# Mutations in a nanobody directed at a DUF86 domain-containing protein

The target was a DUF86 domain-containing protein from the Asgard group.

Target sequence: MSDSELKSRVLFLQEALRKLGEIALAKKEDFLAKYTLRDSALRNFQVVIECLTDIGNYMLRRGKQKTPETRAEVFQLLCRAGHLPAELENDLVEMARFRNLHVHTYSAVNLSYMCETLQRRLTFLKKVAALITRVCSSRP

Starting nanobody, numbered sequentially along the chain: QVQLVESGGALVQPGGSLRLSCAASGFSIEFSIVRWYRQAPGKEREWVAGMADEAGLTSYEDSVKGRFTISRDDARNTVYLQMNSLKPEDTAVYYCNVDSAYDYWGQGTQVTVSS

Computed backbone of the complex, before any changes:
């Protein structure tokens, strides 16, 4: 990944986080009623995770670290190399292994749970994004 | 001790202004979505305003748009609600909410708009 491609990934990351912020500010009733809000939230969470992984790979390659074999290993290596706080390692690995929320279950309880966890997941991702972009701007 | 404490509620005349504050302690509001709610007597609590971050992404309930402004100072760990052109229907207890690792609520501050 070139420096130009890295800059593009950071912009995509920032845009996806902005869209998630807009969805999180929507009323719970609108989130529960509108599948387009739910589908957009899921897509943008995936985009965020993909961008963080791509940026993480760039940082590991620039730092001449071992080539990771899995998405989870990217974040493990970043933490162990000191690029991200060690205390976040378990949460980052869980994030990277997460594939889907169970959004195909249309019970009000499952959709309400998705709405309630949106802000907590977004808060964590914004924190990680701030850390990774700050470190990425610095030379090793 | 983790808490949110609202302040600034008062009795004001119609057309008046108030600024509410919500001070967080024991946790940081940085990266969190912050919101104001209100509850009038005999009514359910309703959402008033929300703010996603210091960059200024905000949303407002239709009846307060243009009159109320939510803001935040993450360095002071405080959320604000500037309320202008107050009306009797704005009379309520106003609550601050911060949703981060946990869902935090304050005890509320009373705003009364009366001629």
């Amino acid at each position: 990944m070139s420096d130009s491609e890295l800059k593009s990934r950071v912009l995509f990351l920032q845009e996806a986080l902005r869209k998630l912020g807009e969805i999180a500010l929507a009323k719970k009733e609108d989130f529960l009623a509108k599948y387009t809000l739910r589908d957009s939230a899921l897509r943008n969470f995936q985009v965020v995770i993909e961008c963080l992984t791509d940026i993480g790979n760039y940082m590991l390659r620039r730092g001449k670290q071992k080539t990771p074999e899995t998405r989870a290993e990217v974040f493990q290596l970043l933490c162990r190399a000191g690029h991200l706080p060690a205390e976040l390692e378990n949460d980052l690995v869980e994030m990277a292994r997460f594939r889907n929320l169970h959004v195909h279950t249309y019970s009000a309880v499952n959709l309400s749970y998705m709405c309630e966890t949106l802000q907590r997941r977004l808060t964590f991702l914004k924190k990680v994004a701030a850390l990774i972009t700050r470190v990425c701007s610095s030379r090793p | 001790q983790v808490q949110l404490v609202e302040s600034g509620g008062a009795l004001v005349q119609p057309g008046g202004s108030l600024r509410l504050s919500c001070a967080a302690s024991g946790f940081s509001i940085e990266f969190s979505i912050v919101r104001w709610y209100r509850q009038a007597p005999g009514k359910e609590r309703e959402w008033v305003a929300g703010m996603a971050d210091e960059a200024g992404l905000t949303s407002y309930e239709d009846s307060v748009k243009g009159r109320f402004t939510i803001s935040r100072d993450d360095a002071r760990n405080t959320v604000y609600l500037q309320m202008n052109s107050l009306k009797p229907e704005d009379t309520a207890v106003y609550y601050c909410n911060v949703d981060s690792a946990y869902d935090y609520w304050g005890q509320g501050t009373q705003v009364t708009v009366s001629s």

All structures and changes in binding described here were computed, and none was checked by experiment.

## Trial 1. E54I

E54I was predicted to be a large loss for binding relative to the starting design, the first reference. Glu54, in the binder's CDR2, had made no steady contact with the target, yet with isoleucine there the binder could not be placed reliably. The contacts did not explain this, although a hydrophobic side chain may have been ill suited to a position near target Lys126.

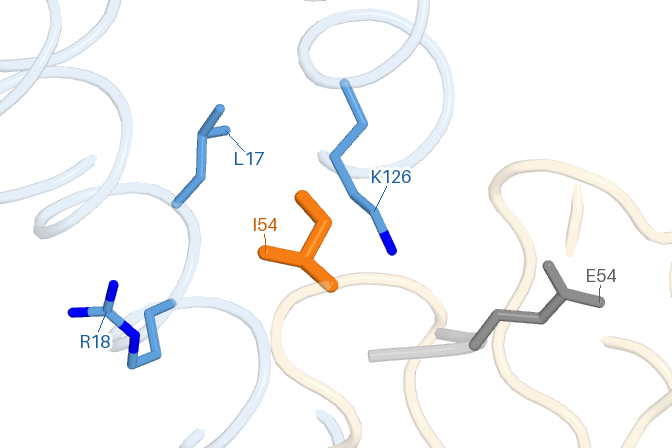
E54I, laid onto the earlier design's pose, with target Leu17, Arg18 and Lys126; in close-ups the old side chain is gray, the new one orange and the target's residues blue. The close-ups each come from a single predicted structure, whose polar contacts are dashed; only those that persist from model to model count as bonds in the text.

## Trial 2. D99E

The D99E mutant was expected to bind far less avidly than the reference. Asp99, in CDR3, had rested against target Gln119, whereas the glutamate variant had no dependable binding mode. The mutation preserved the charge and added a single methylene, which suggested that the site tolerated a longer acidic side chain poorly.

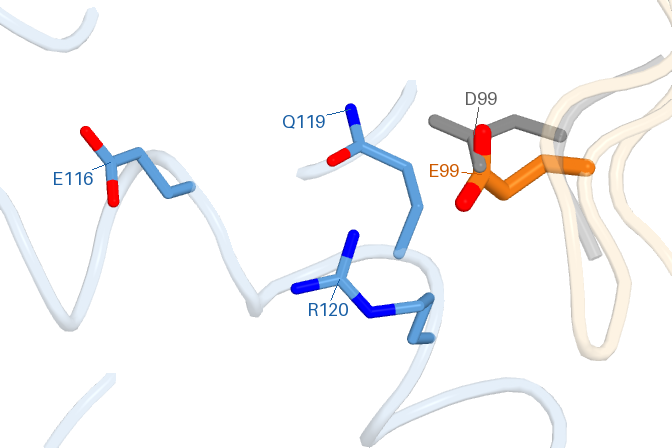
D99E with target Glu116, Gln119 and Arg120.

## Trial 3. A52V/S100D

With A52V/S100D, the complex was predicted to form about as readily as before. In CDR2, Val52 kept the alanine's contact with target Leu25 and its backbone hydrogen bond to Lys126, and also reached Gly21. In CDR3, Ser100 had only grazed target Arg120 and Thr123, while Asp100 formed a salt bridge with Lys127. The binder's framework residue Trp47, however, lost contact with target Lys27. Gains and losses may have cancelled, and the pair was not retained.

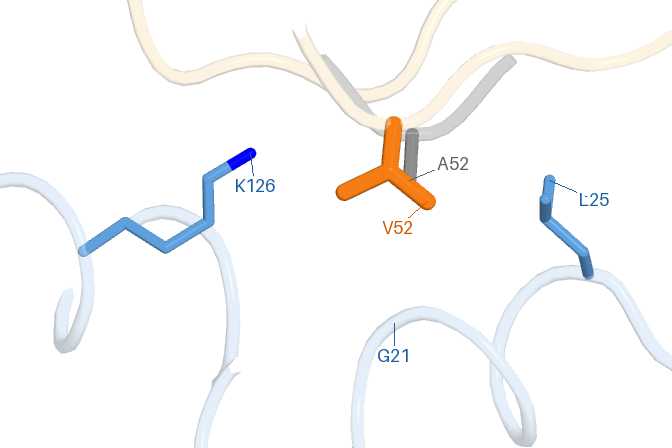
A52V with target Gly21, Leu25 and Lys126.

## Trial 4. M51Y/D99S

The computed verdict on M51Y/D99S was a severely impaired binder. Met51 in CDR2 had brushed target Leu25, and Asp99 had lain against Gln119; after the double mutation, no credible complex emerged. The bulky tyrosine might have disturbed CDR2, or the small serine might have offered Gln119 too little surface, but the two effects could not be separated.

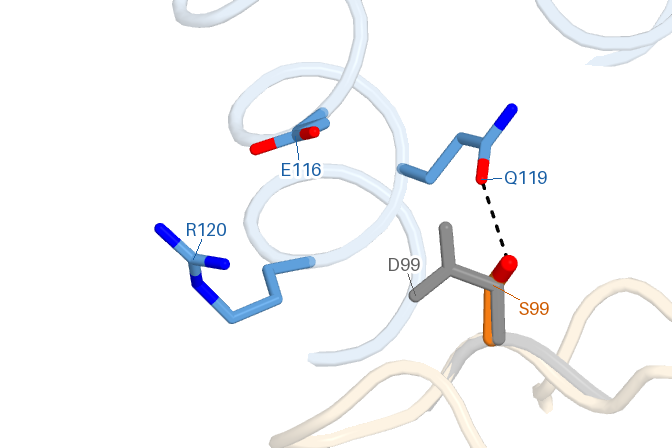
D99S with target Glu116, Gln119 and Arg120.

## Trial 5. D99V/Y102G

The interaction between the target and the D99V/Y102G variant was predicted to benefit. Where Asp99 had met only target Gln119, Val99 lay against both Gln119 and Arg120, and its backbone hydrogen-bonded to Thr123. Further along CDR3, Tyr102 had made no lasting contact, and Gly102 just skimmed target Arg120.

A compact nonpolar residue plausibly suited the aliphatic stems of Gln119 and Arg120 better than an acid, while glycine may have let the loop settle differently. Neither mutation could be credited alone, and both entered the new reference.

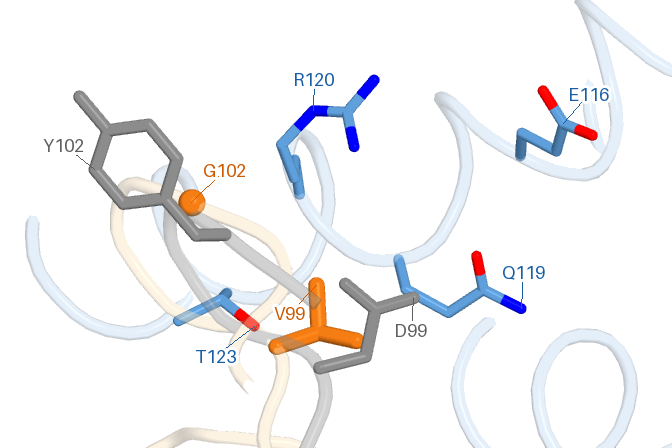
D99V/Y102G with target Glu116, Gln119, Arg120 and Thr123.

## Trial 6. A52V

What A52V produced in the model was tighter binding. Ala52 had touched target Leu25 and hydrogen-bonded through its backbone to Lys126; Val52 made side-chain contact with Gly21, Leu25 and Lys126. Elsewhere, the binder's Ile33 reached target Thr123, the backbone hydrogen bond to Thr123 passed from Val99 to Ser100, and the binder's Glu61 lost a salt bridge with target Lys27.

A helical glycine leaves a shallow hollow, which valine's extra methyl groups probably helped to fill. The neutral result of trial 3 might therefore have reflected S100D or the earlier CDR3. A52V was carried forward.

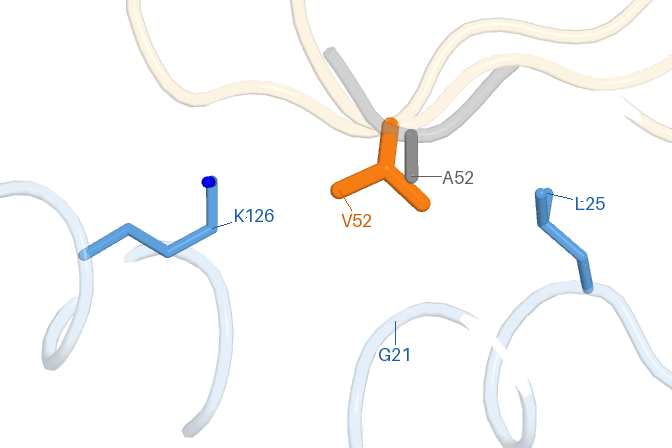
A52V with target Gly21, Leu25 and Lys126.

## Trial 7. G50A

G50A was a large predicted loss for binding. Glycine and alanine at this CDR2 position both made only glancing contact with target Leu25. The binder's Val52 gained a backbone hydrogen bond to target Lys126, while Ser100 lost its own to Thr123. That exchange hardly accounted for so large an effect, but even a methyl group may have been enough to shift the binder's seating.

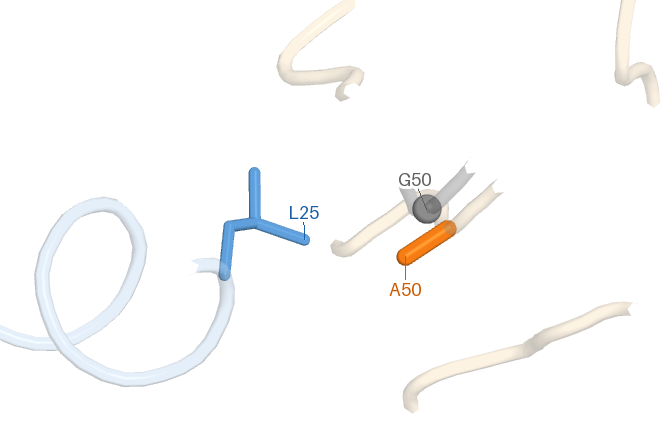
G50A with target Leu25.

## Trial 8. L57F

The L57F mutant was expected to bind less avidly than the reference. Leu57, in CDR2, had lain across target Arg18, Gly21 and Glu22. Phe57 kept Glu22 and reached Leu25 but left Arg18 and Gly21, and the binder's Arg35 lost its hydrogen bond to the backbone of target Ala24. A rigid ring apparently followed the helix surface around Gly21 less well than leucine.

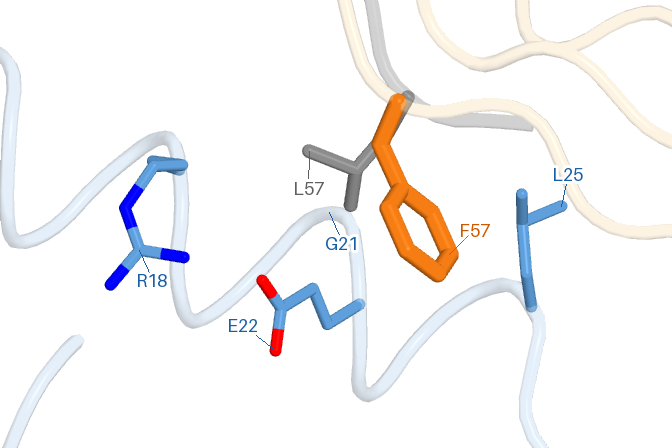
L57F with target Arg18, Gly21, Glu22 and Leu25.

## Trial 9. A55P

With A55P, the complex was predicted to form more readily. Neither alanine nor proline at this CDR2 position made steady contact with the target, but the neighboring Glu54 gained a salt bridge with target Lys126. Proline restricts backbone rotation, so it may have held the loop in a shape that presented the glutamate to the lysine. This variant became the reference.

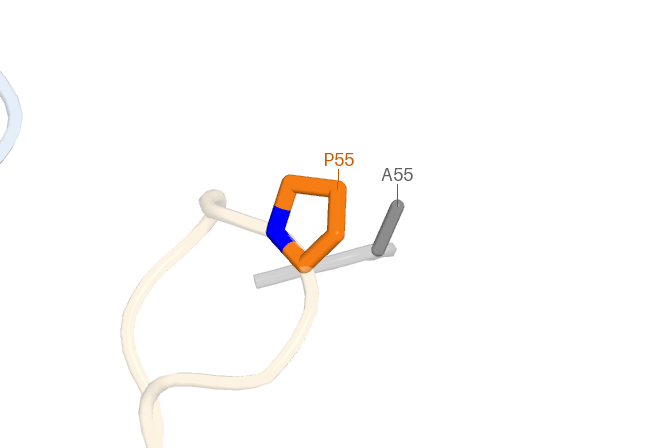
A55P, with no target residue close enough to be drawn.

## Trial 10. D53Y

The modelled verdict on D53Y was an impaired binder. Asp53, in CDR2, had formed a backbone hydrogen bond with target Lys126, and Tyr53 leaned against that lysine instead. Because the bond had involved the main chain, its loss suggested a change in loop geometry. Removing a negative charge beside the lysine may also have cost more than the ring contact returned.

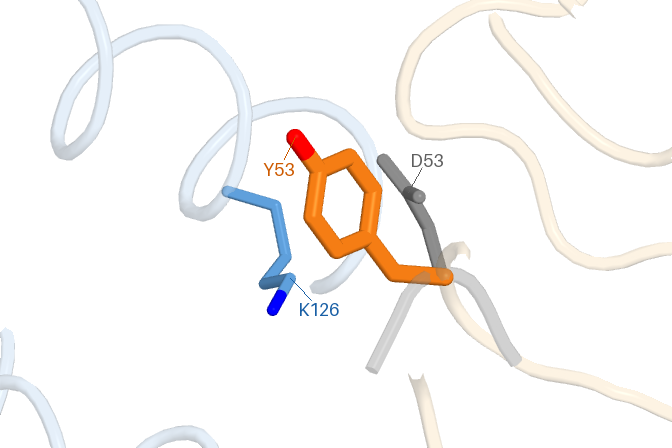
D53Y with target Lys126.

## Trial 11. T58I

The predicted interaction with the T58I variant was essentially unaffected. Threonine and isoleucine at this CDR2 position each only grazed target Leu25, although the binder's Val52 regained contact with target Lys126, which it had lacked in the current reference. Both side chains are β-branched, and the hydroxyl seemed to matter little at so peripheral a site. The reference kept Thr58.

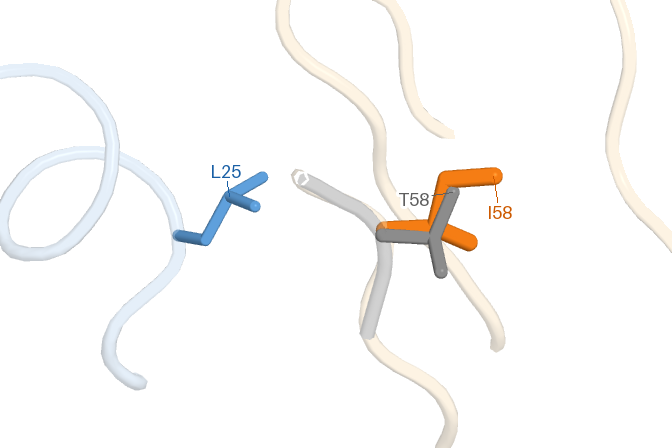
T58I with target Leu25.

## Trial 12. E54T

E54T produced virtually unaltered binding in the model. The salt bridge from Glu54 to target Lys126 gave way to a hydrogen bond from Thr54 to the same residue. Taken with the result for isoleucine, which had been tried in the starting design, this suggested that the position needed polarity more than a full charge. Glu54 was retained.

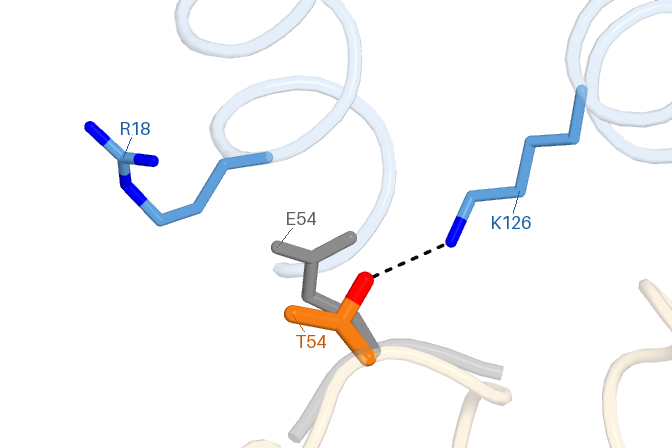
E54T with target Arg18 and Lys126.

## Trial 13. I33H

I33H was computed to be a severe loss for binding. Ile33, in CDR1, had nestled against target Gln119 and Thr123, and the histidine variant could not be positioned with any confidence. The flat, polar imidazole was probably a poor substitute for a branched hydrocarbon against this stretch of helix.

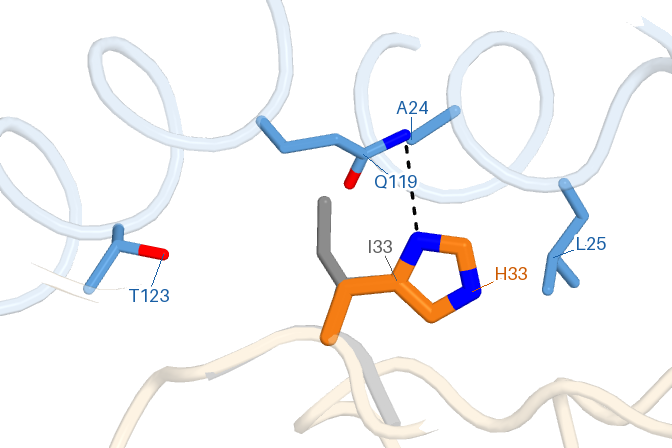
I33H with target Ala24, Leu25, Gln119 and Thr123.

## Trial 14. S32H/T58S

The S32H/T58S mutant was expected to bind less avidly than the reference. In CDR1, His32 pressed against target Thr123, which Ser32 had merely skimmed, while Ser58 touched Leu25 as lightly as threonine had. The binder's Ser59 gained a hydrogen bond to the backbone of target Leu25, Asp62 a salt bridge with Lys27, and Ala101 a backbone hydrogen bond to Arg120.

Against this, the binder's Ile33 left target Thr123, Arg35 lost its bond to the Ala24 backbone, and Glu54 lost its salt bridge with Lys126. The new polar contacts apparently did not make up for the established ones, though neither mutation could be singled out as the cause.

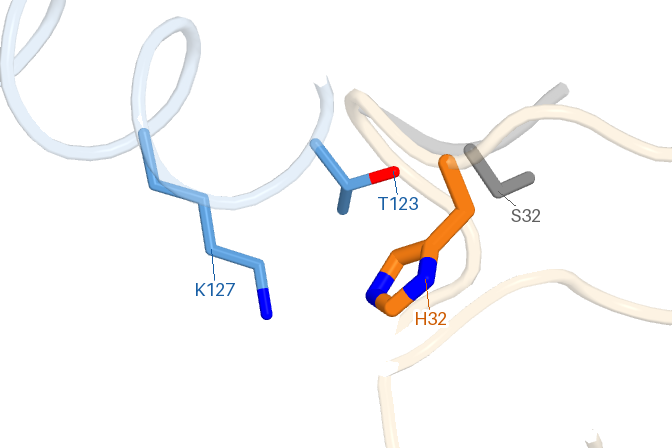
S32H with target Thr123 and Lys127.

## Trial 15. R35Y/L57Y

With R35Y/L57Y, the complex was predicted to form less readily. Arg35, in CDR1, had linked two target helices by hydrogen-bonding to the Ala24 backbone and to Gln119; Tyr35 simply rested on Leu25. Tyr57 kept target Glu22 but exchanged Gly21 for Arg18. The binder's Val52 gained contact with target Lys126, while Glu54 lost its salt bridge there.

Either mutation could have been responsible. Tyrosine lacks arginine's reach and its array of donors, and position 57 had now lost Gly21 with both aromatic residues tried.

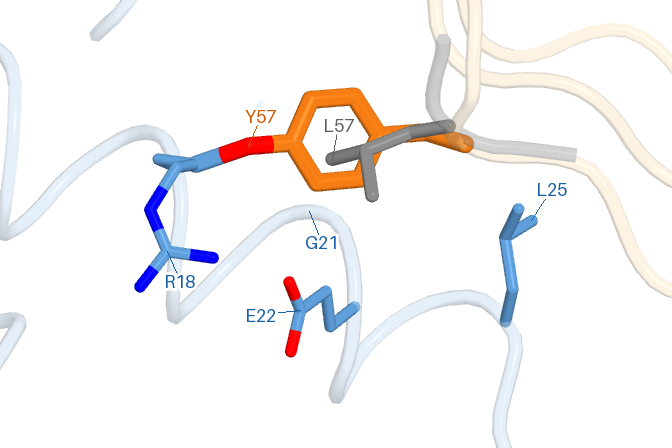
L57Y with target Arg18, Gly21, Glu22 and Leu25.

## Trial 16. D53M/A101P

The computed verdict on D53M/A101P was a greatly impaired binder. Met53 lost the aspartate's backbone hydrogen bond to target Lys126 and made no steady contact in return. In CDR3, Ala101 had brushed target Arg120, and Pro101 brushed Thr123 as well. The binder's Glu54 traded its salt bridge with Lys126 for a backbone hydrogen bond, Val52 touched that lysine, and Leu57 reached target Leu25.

The result echoed D53Y in suggesting that Asp53 helped to organize CDR2 around Lys126, but the proline may also have strained CDR3.

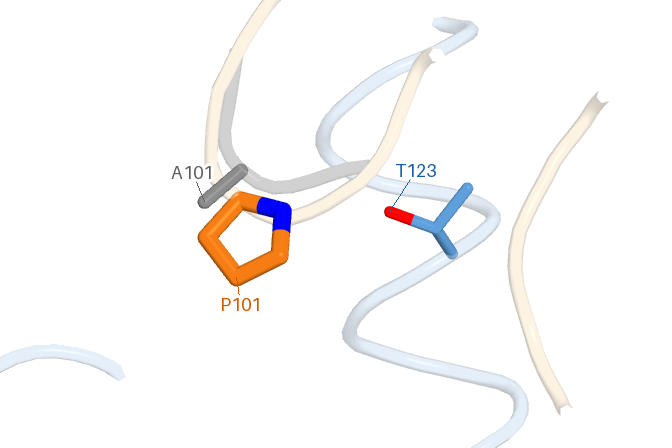
A101P with target Thr123.

## Trial 17. V52P

The interaction with the V52P variant was predicted to suffer heavily. Val52 had fitted against target Gly21 and Leu25, whereas proline left the binder without a reliable placement. Proline removes the backbone NH and constrains the chain. That constraint had been favorable at position 55, away from the target, but here it probably distorted a segment in direct contact.

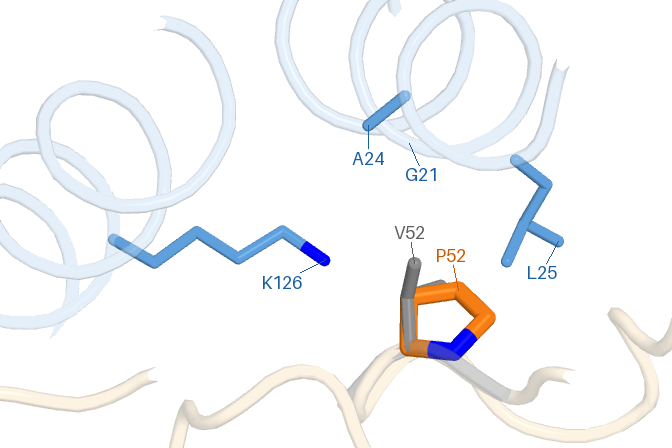
V52P with target Gly21, Ala24, Leu25 and Lys126.

## Trial 18. F31I/V52I

What F31I/V52I produced in the model was much weaker binding. Phe31, in CDR1, had spanned target Lys126, Lys127 and Ala130, while the smaller Ile31 no longer reached Ala130. Ile52 kept target Gly21 and Leu25 and added Lys126, but the binder's Arg35 lost its hydrogen bond to the Ala24 backbone. Reduced coverage at position 31, crowding at position 52, or both could have caused the decline.

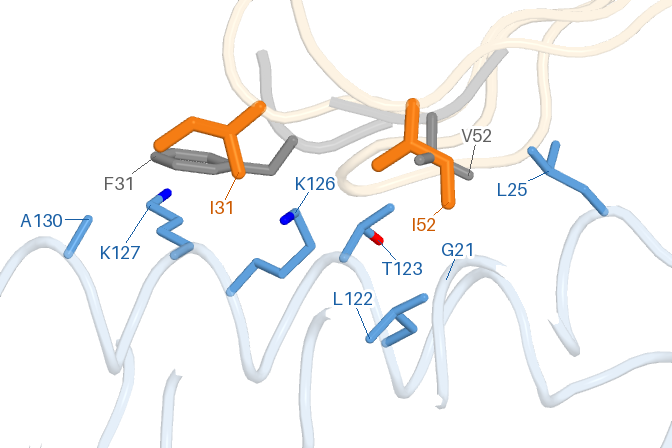
F31I/V52I with target Gly21, Leu25, Leu122, Thr123, Lys126, Lys127 and Ala130.

## The final design and the target's preferences

The best design was the reference established in trial 9, which carried A52V/A55P/D99V/Y102G. Its interface was modelled with confidence, and it was predicted to bind far better than the starting nanobody.

Final sequence: QVQLVESGGALVQPGGSLRLSCAASGFSIEFSIVRWYRQAPGKEREWVAGMVDEPGLTSYEDSVKGRFTISRDDARNTVYLQMNSLKPEDTAVYYCNVVSAGDYWGQGTQVTVSS

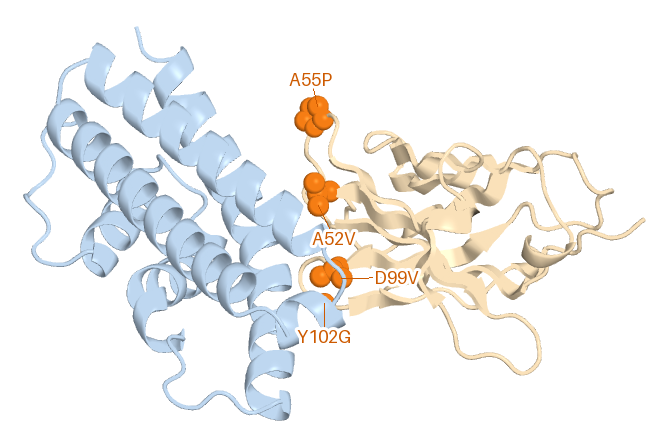
The whole final complex, with the target in pale blue, the binder in pale orange and the side chains that differ from the start as orange spheres.

The site comprised two helical stretches of the target, from Arg18 to Leu25 and from Gln119 to Ala130. On the first, the predictions favored moderately sized aliphatic side chains: the binder's Val52 against Gly21 and Leu25, and Leu57 against Gly21 and Glu22. Ser59 added contact with Leu25, and nearby Gly50 was best left without a side chain.

On the second, they favored branched nonpolar residues, with the binder's Ile33 against Gln119 and Thr123 and Val99 against Gln119, the latter tested only alongside Gly102. The binder's Ser100 supplied a backbone hydrogen bond to Thr123, Phe31 covered Lys126, Lys127 and Ala130, and Arg35 tied the two helices together. The ring at 31 and the arginine at 35 appeared worth keeping, although each was replaced only in a double mutant. Around target Lys126, the predictions favored Asp53, a polar residue such as glutamate or threonine at 54, and proline at 55.

The predictions disfavored aromatic residues at binder position 57, histidine at 33, alanine at 50, proline at 52, large uncharged residues at 53, isoleucine at 54 and glutamate at 99. Added bulk and new polar contacts brought no predicted advantage when they displaced established contacts with the two helices.